Our target today is an ATP-binding protein, shown here as what may be one domain of it, and our binder is a nanobody of 121 residues. Numbering is sequential along each chain shown, not an antibody scheme.

Target: MESEVGALSLRAMGWARSFSVHRGAREARRWSLEHLDALKWTAQAPDTVHSILLTVSELVTNAHVHAGSTAQLVLTWDGRCLHVSVADSDPFLPAPGEAGTGATSGRGLAIVDALADDWDAHAFHGGKTITACFHPTDGPSPHITHGSGGWREPGR

Starting design: QVQLQESGGGLVQAGGSLRLSCAASGTILSVALTGWYRQAPGKEREFVAAIGSKGKKIYADSVKGRFTISRDNAKNTVYLQMNSLKPEDTAVYYCAVDEVDLEPVTVRTYWGQGTQVTVSS

In silico complex, binder last:
């Protein structure tokens, strides 16, 4: 589905849901996958979908296990990136430069750092939000294949 | 059935280099999170390096600038190039892969058997 109306405009799609400690990360992964399936690029980028689901799992587990908090999960597709945001009620920000240290068996936020194209954390009154962003693929180059000025390679 | 086979360990003098390999079957490393971990005698297993599906590389502070993780998708193999080795790098090195199944949606971690690295002065 696509519309062109005068000057081009960008659209964003978003989904939000809270996951109490009782629900666990499995429910958040399932809910996320259902919404990712609504995006047309996800069928062509299974490795990005897997990275997003691993990230959801780690961030929701961090909220539940380490912050002892309900996880407020927001997925946002802005036409270029899929953003995964998780807010919890612990304003303590992750320490920079400690990727892989201080991590438990779940390996902490180093996993998110390895999987996301970018991520950030913001403290606010009453908690923090961690947001990670994922491009569907490295931008396709339509000039790579001949017949294709707009042609995509498999796996993207 | 995921299988991980590490190789490339051995005895090396301080300042030397080794290259570890982790060959995978039963999974595709280009769609997974692959990492290296190590365990010295009497210590807990610790993170060394990881490479994500898009090729982003993350290192423990203790190895930054000396170790390089890389992936060869055609061989379904992840490497750890270890330069400027020190006696404190002595450990068993393990490869691990995190994989997502979709039915039901599940995250699983698979571990290799490990390869010994010994650095002498």
């Amino acid at each position: 589905m696509e519309s062109e109306v005068g000057a081009l405009s960008l659209r964003a799609m978003g989904w939000a849901r809270s996951f109490s400690v009782h629900r666990g990360a499995r429910e958040a992964r399932r809910w996320s996958l259902e919404h990712l399936d609504a995006l047309k690029w996800t069928a062509q980028a299974p490795d990005t979908v897997h990275s997003i689901l691993l990230t959801v799992s780690e961030l929701v587990t961090n909220a539940h296990v380490h912050a002892g908090s309900t996880a407020q999960l927001v997925l946002t597709w802005d036409g270029r990136c899929l953003h995964v945001s998780v807010a919890d009620s612990d304003p303590f920000l992750p320490a920079p430069g400690e990727a892989g240290t201080g991590a438990t068996s779940g390996r902490g936020l180093a996993i998110v750092d390895a999987l996301a194209d970018d991520w950030d954390a913001h403290a606010f009154h009453g908690g923090k939000t961690i947001t990670a962003c994922f491009h569907p693929t490295d931008g396709p180059s339509p000039h790579i294949t001949h017949g294709s000025g707009g042609w995509r390679e498999p796996g993207r | 059935q995921v299988q991980l086979q590490e190789s490339g360990g051995g005895l090396v003098q301080a300042g030397g280099s080794l290259r570890l390999s982790c060959a995978a079957s039963g999974t595709i490393l280009s769609v997974a999170l692959t990492g290296w971990y190590r365990q010295a005698p009497g210590k807990e297993r610790e993170f060394v390096a990881a490479i994500g599906s898009k090729g982003k590389k993350i290192y423990a502070d203790s190895v930054k600038g000396r170790f390089t993780i890389s992936r060869d998708n055609a061989k379904n193999t992840v490497y750890l190039q270890m330069n400027s080795l020190k006696p404190e790098d002595t450990a068993v090195y393990y490869c691990a892969v995190d994989e997502v199944d979709l039915e039901p949606v599940t995250v699983r971690t698979y571990w290799g058997q490990g390869t010994q690295v010994t650095v002498s002065s």

How does the starting design sit? Its first loop, CDR1, places V31 on the target's D47 and L33 on the helical residues I111 and L115. In CDR2, K54 forms a salt bridge with the target's D117, K56 forms one with D113, and I58 rests on D113 and A114. In CDR3, D98 pairs with the target's R107, V100 meets H50, L53 and L54, and V105 and V107 lie along R29. From the framework, Y37 hydrogen-bonds to R107.

Nothing here is measured: structures and outcomes alike are computed, each effect being read from how a structure prediction model scores one variant's interface against another's. At every step we ask how a change fares against the running best.

## Step 1: V31M

We begin in CDR1, where the binder's V31 touches the target's D47. Methionine is longer and still greasy. Does the V31M variant lose affinity for the target?

Result: No, it is predicted to gain affinity, and V31M joins the running best. M31 keeps D47 and adds the neighboring P46, probably because the longer side chain covers more surface. Elsewhere, the binder's F47 lets go of the target's A99.

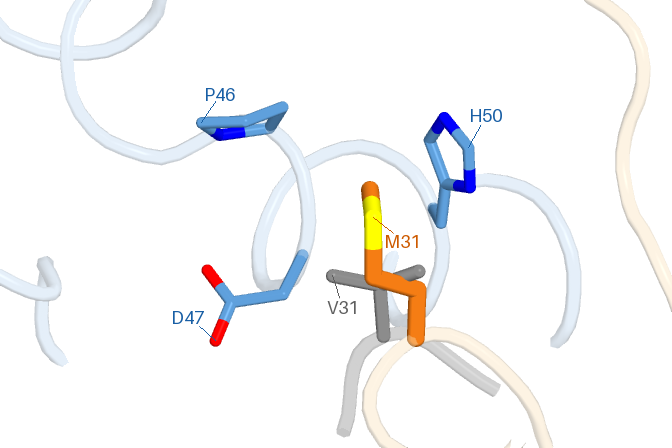
Close-up of V31M, with the old side chain in gray, the new one in orange and the target's P46, D47 and H50 in blue. Each close-up shows one of several predicted models, with close polar atoms joined by dashes; the text follows the consensus of the predictions, so the two can differ.

## Step 2: L33R

Two positions along, the binder's L33 nestles against the target's I111 and L115, a greasy contact. Arginine brings length and positive charge. Can you tell me, please, whether binding gets worse or better with L33R?

Result: Worse, most likely, and by a large margin, so L33 stays. The modelled binder takes up a different pose, with R33 against the target's L109 and D113. A charged side chain is probably a poor replacement for leucine on a hydrophobic patch.

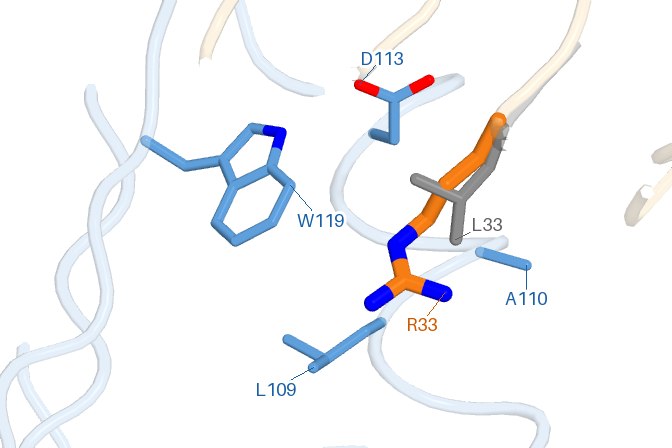
Close-up of L33R, with the old binder laid onto the new pose and the target's L109, A110, D113 and W119 drawn.

## Step 3: D98W

Now to CDR3. The binder's D98 forms a salt bridge with the target's R107 and also touches L54. Tryptophan is large, aromatic and uncharged. Honestly now, is D98W bad news for binding?

Result: Yes, binding is predicted to suffer badly, and D98 is kept. W98 still touches L54 and reaches I111, but the salt bridge is gone and the pose shifts. Sheer bulk is the likely trouble where a small side chain sat before.

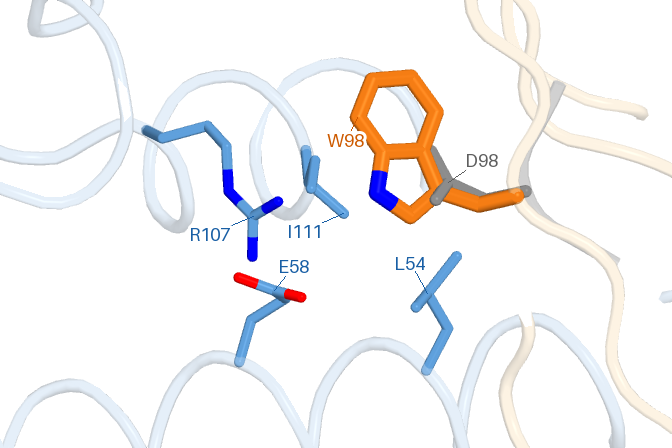
Close-up of D98W, with the target's L54, E58, R107 and I111 drawn.

## Step 4: V107T

Further along CDR3, the binder's V107 leans on the target's R29 and L54. Threonine is close to valine in size but carries a hydroxyl. Does V107T sacrifice binding strength?

Result: No, predicted strength is preserved, and the running best stays as it was. T107 touches the same two residues, R29 and L54. The similar size of the two side chains probably explains why so little changes.

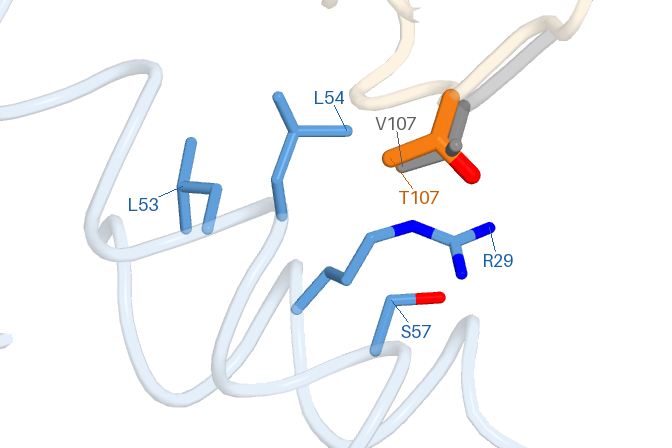
Close-up of V107T, with the target's R29, L53, L54 and S57 drawn.

## Step 5: K54Q

In CDR2, the binder's K54 forms a salt bridge with the target's D117, and its side chain hydrogen-bonds to the backbone of H135. Glutamine is polar but neutral. Hypothetically, would K54Q make this binder worse at binding the target, or better?

Result: Worse, by the prediction, so K54 remains. Q54 makes only faint contact with the target's D47, T48 and T137, and the binder's M31 loses P46. The likely reason is charge: a neutral side chain cannot form a salt bridge with D117.

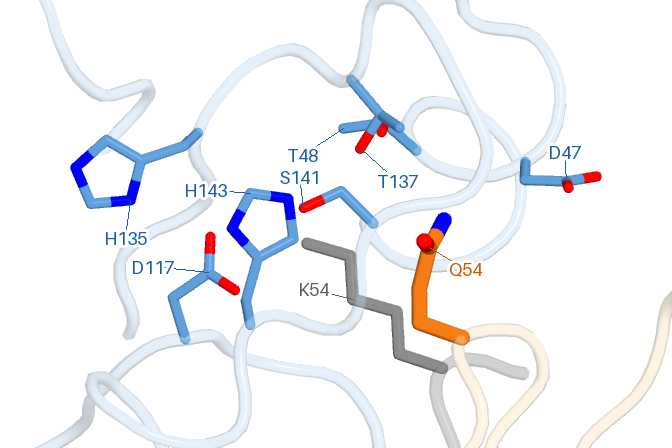
Close-up of K54Q, with the target's D47, T48, D117, H135, T137, S141 and H143 drawn.

## Step 6: D98S

Back to the binder's D98, with its salt bridge to the target's R107 and its contact with L54. This time the replacement is small and neutral. Does the D98S variant represent an improvement in binding to the target?

Result: No, the prediction is a regression, and D98 is retained. S98 only grazes L54 and R107, and the binder's L102 loses the target's L33. Serine is probably too short to hold what aspartate held.

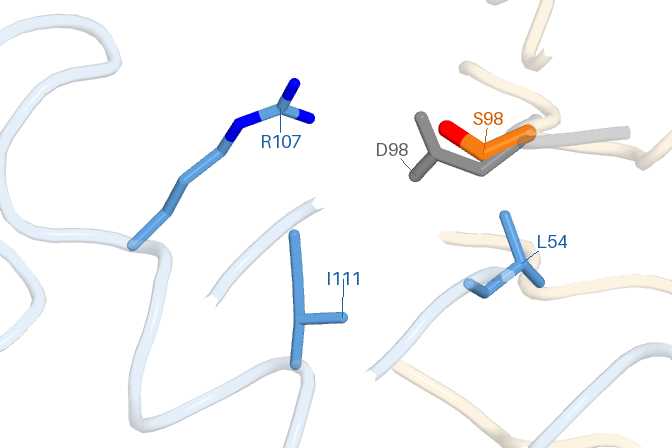
Close-up of D98S, with the target's L54, R107 and I111 drawn.

## Step 7: V100E

The binder's V100, also in CDR3, sits against the target's H50, L53 and L54. Glutamate is longer and negatively charged. Does the V100E variant lose affinity for the target?

Result: Yes, a large loss of affinity is predicted, and V100 stays. The model cannot place E100 with any confidence, so there are no new contacts to describe. A likely reason is that a charged side chain is ill suited to the greasy surface of L53 and L54.

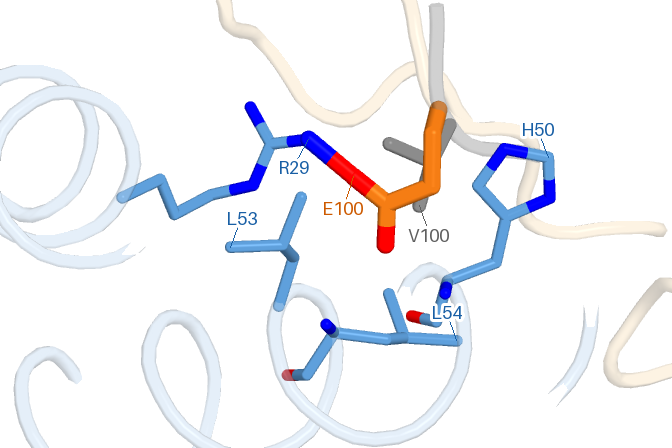
Close-up of V100E, with the target's R29, H50, L53 and L54 drawn.

## Step 8: T106Y

Near the end of CDR3, the binder's T106 has only a light touch on the target's R29. Tyrosine is far bigger and aromatic. Can you say whether predicted binding gets worse or better with T106Y?

Result: Worse, most likely, so T106 is kept. Y106 touches R29 no more firmly than threonine did, and the pose shifts. The listed contacts don't explain the loss; the added bulk may be what disturbs the fit.

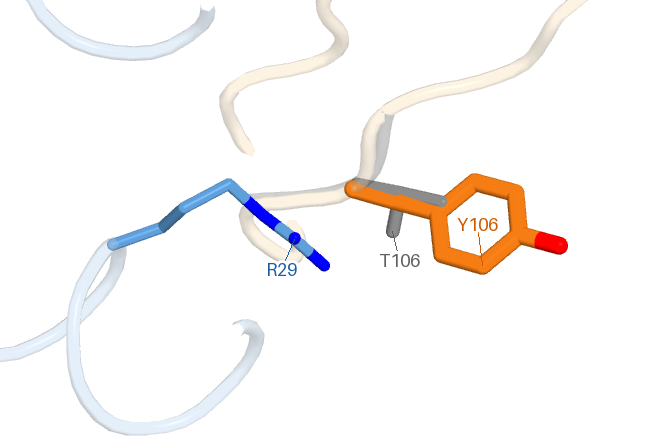
Close-up of T106Y, with the old binder laid onto the new pose and the target's R29 drawn.

## Step 9: I58S

In CDR2, the binder's I58 rests against the target's D113 and A114. Serine is smaller and polar. Is I58S bad news for binding?

Result: No, good news: binding is predicted to rise, and I58S enters the running best. S58 still touches D113 and A114, and now hydrogen-bonds to D113 and to the backbone of A110. The pose shifts, and the binder's D61 gains a backbone-to-backbone hydrogen bond with the target's G97. A small polar side chain probably suits a site beside an aspartate better than a greasy one.

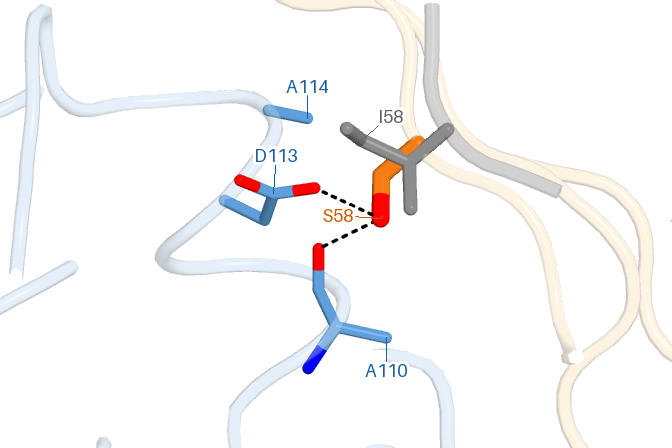
Close-up of I58S, with the target's A110, D113 and A114 drawn.

## Step 10: S58N

The same position again. S58 now holds D113 and the backbone of A110 by hydrogen bonds, and touches A114. Asparagine is polar too, but larger. Does S58N sacrifice binding strength?

Result: Yes, some strength is predicted to be sacrificed, so S58 stays. N58 keeps the hydrogen bond to D113 but only touches A110, and the binder's D61 loses G97. Asparagine's extra size may be the problem, since polarity is retained.

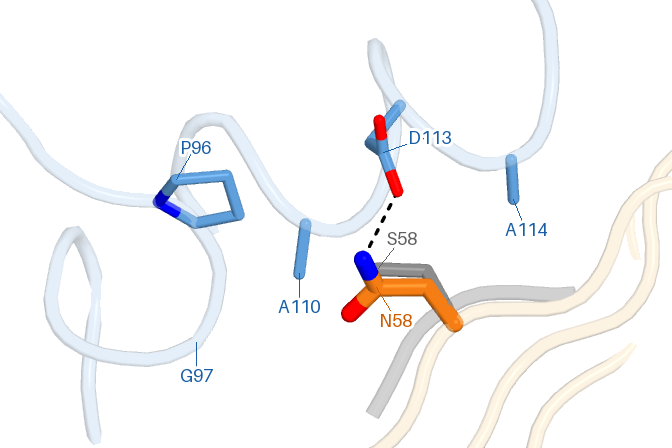
Close-up of S58N, with the target's P96, G97, A110, D113 and A114 drawn.

## Step 11: K56Q and L102I

Two changes arrive together. In CDR2, the binder's K56 has a salt bridge with the target's D113, hydrogen bonds to the backbone of D113, A116 and D117, and contact with A114. In CDR3, L102 touches the target's L33. Would the pair make this binder worse at binding the target, or better?

Result: Worse, and far worse by the prediction; neither change is kept. Q56 holds only A114 and the backbone of A116, while I102 touches L33 and H50. The binder's M31 also loses P46. Losing lysine's charge beside D113 is a plausible cause, but the pair was not tested apart.

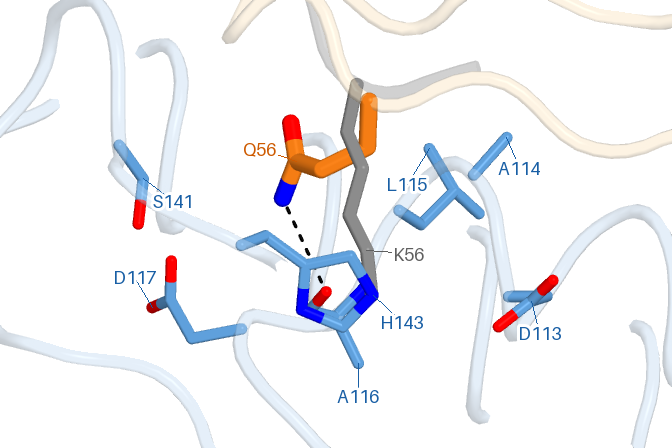
Close-up of K56Q, with the target's D113, A114, L115, A116, D117, S141 and H143 drawn.

## Step 12: M31S and E99V

Another pair. The binder's M31 touches the target's P46 and D47, while E99, in CDR3, has no steady contact with the target. Does the double variant represent an improvement in predicted binding?

Result: Yes, an improvement, and both changes join the running best. S31 hydrogen-bonds to D47, and the binder's S53 now touches D47 as well. V99 still has no steady contact, and D61 loses G97. The new hydrogen bond may help, but the credit cannot be divided between the two changes.

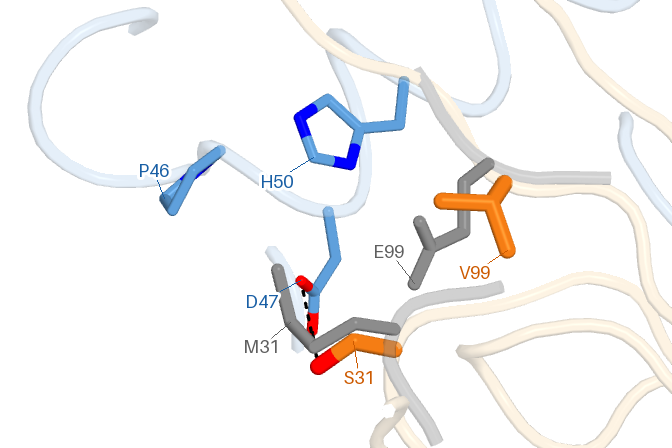
Close-up of M31S and E99V, with the target's P46, D47 and H50 drawn.

## Step 13: D98N

A third visit to the binder's D98, which touches the target's L54 and pairs with R107. Asparagine has nearly the same size but no charge. Does the D98N variant lose affinity for the target?

Result: No, affinity is predicted to hold about level, and the running best keeps D98. N98 retains L54 but not the salt bridge. The pose shifts; the binder's D61 regains G97 and its F47 loses the target's I111. Similar size and polarity probably make up for the missing charge.

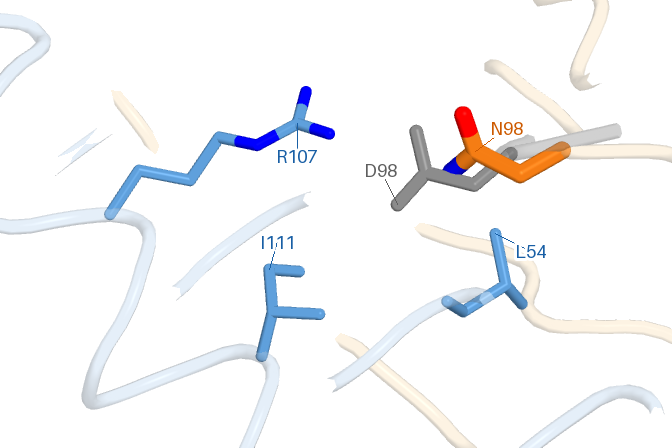
Close-up of D98N, with the target's L54, R107 and I111 drawn.

## Step 14: S30N and S53G

Two changes near the target's D47: the binder's S30 grazes it from CDR1, and S53 touches it from CDR2. Does predicted binding get worse or better with both?

Result: Worse, most likely, so both serines remain. Neither N30 nor G53 keeps a steady contact, S31 loses its hydrogen bond to D47, and F47 loses I111. Glycine has no side chain to offer D47, which may contribute, though the two changes cannot be separated.

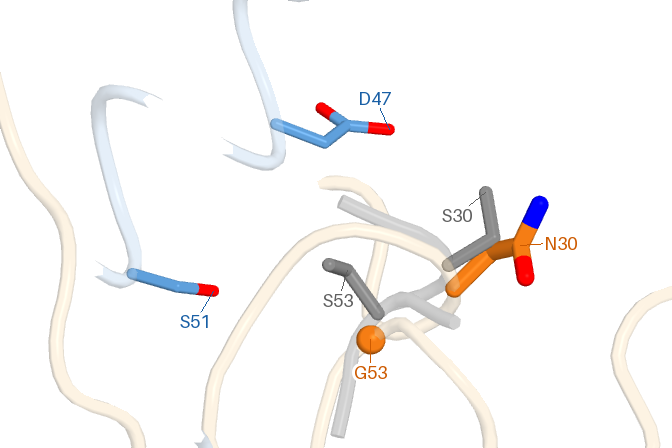
Close-up of S53G and S30N, with the target's D47 and S51 drawn.

## Step 15: T106D

The binder's T106 still only brushes the target's R29. Aspartate adds a negative charge close to positive residues. Is T106D bad news for binding?

Result: No, it's neutral news: predicted binding is about the same, and T106 stays. D106 forms salt bridges with both R26 and R29, as opposite charges would suggest. Why that brings no predicted gain, the contacts don't say.

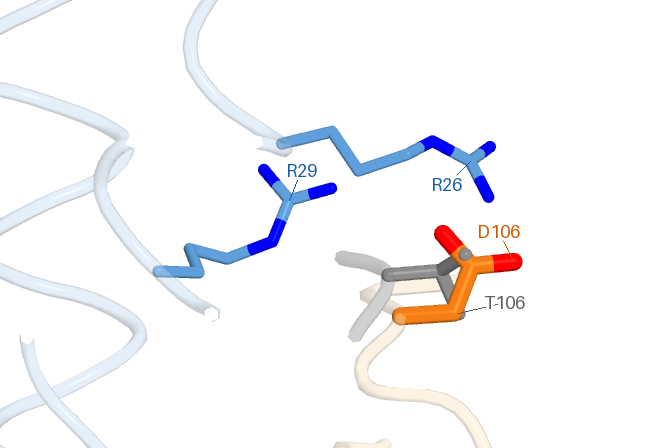
Close-up of T106D, with the target's R26 and R29 drawn.

## Where the design ends up

The overall best is the version carrying V31S, I58S and E99V, predicted to bind far better than the starting design.

Final design: QVQLQESGGGLVQAGGSLRLSCAASGTILSSALTGWYRQAPGKEREFVAAIGSKGKKSYADSVKGRFTISRDNAKNTVYLQMNSLKPEDTAVYYCAVDVVDLEPVTVRTYWGQGTQVTVSS

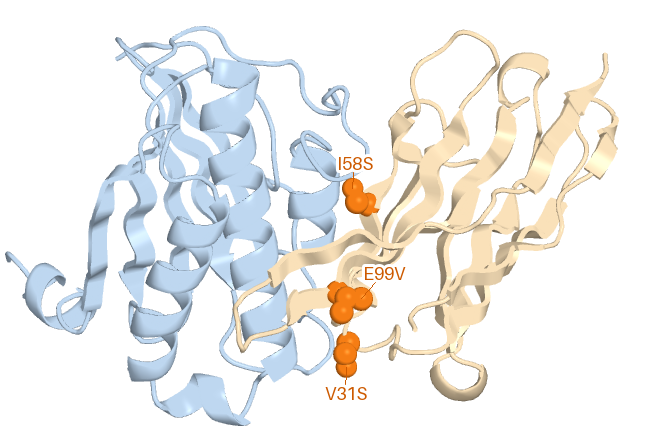
The whole final complex, with the target in pale blue, the binder in pale orange and the side chains that differ from the start as orange spheres.

## What this target wants from a binder

What do the predictions favor? On the target's acidic side, lysine at binder position 54 to meet D117. Lysine at 56, near D113, looks valuable too, though its replacement was tested only alongside L102I. At 58, a small polar serine is favored over both isoleucine and the larger asparagine.

On the greasy patches, keep leucine at 33, facing I111 and L115, and valine at 100, facing H50 and L54. The charged replacements tried there are predicted to be very costly. Position 107 accepts valine or threonine.

At 98, near R107 and L54, the predictions favor a compact polar side chain of aspartate's size. Asparagine does as well, serine falls short, and tryptophan is much worse, so the salt bridge itself seems dispensable.

Around D47, methionine at 31 beats valine, and serine at 31 appears in the best design, though it came in with E99V. Keeping serines at 30 and 53 looks prudent, but those two were changed only together. At 106, avoid tyrosine's bulk; aspartate is tolerated without a predicted gain.

The broad lesson is to match charge to charge, keep charge off the greasy patches, and be wary of bulk. Whether any of these designs really binds remains unknown.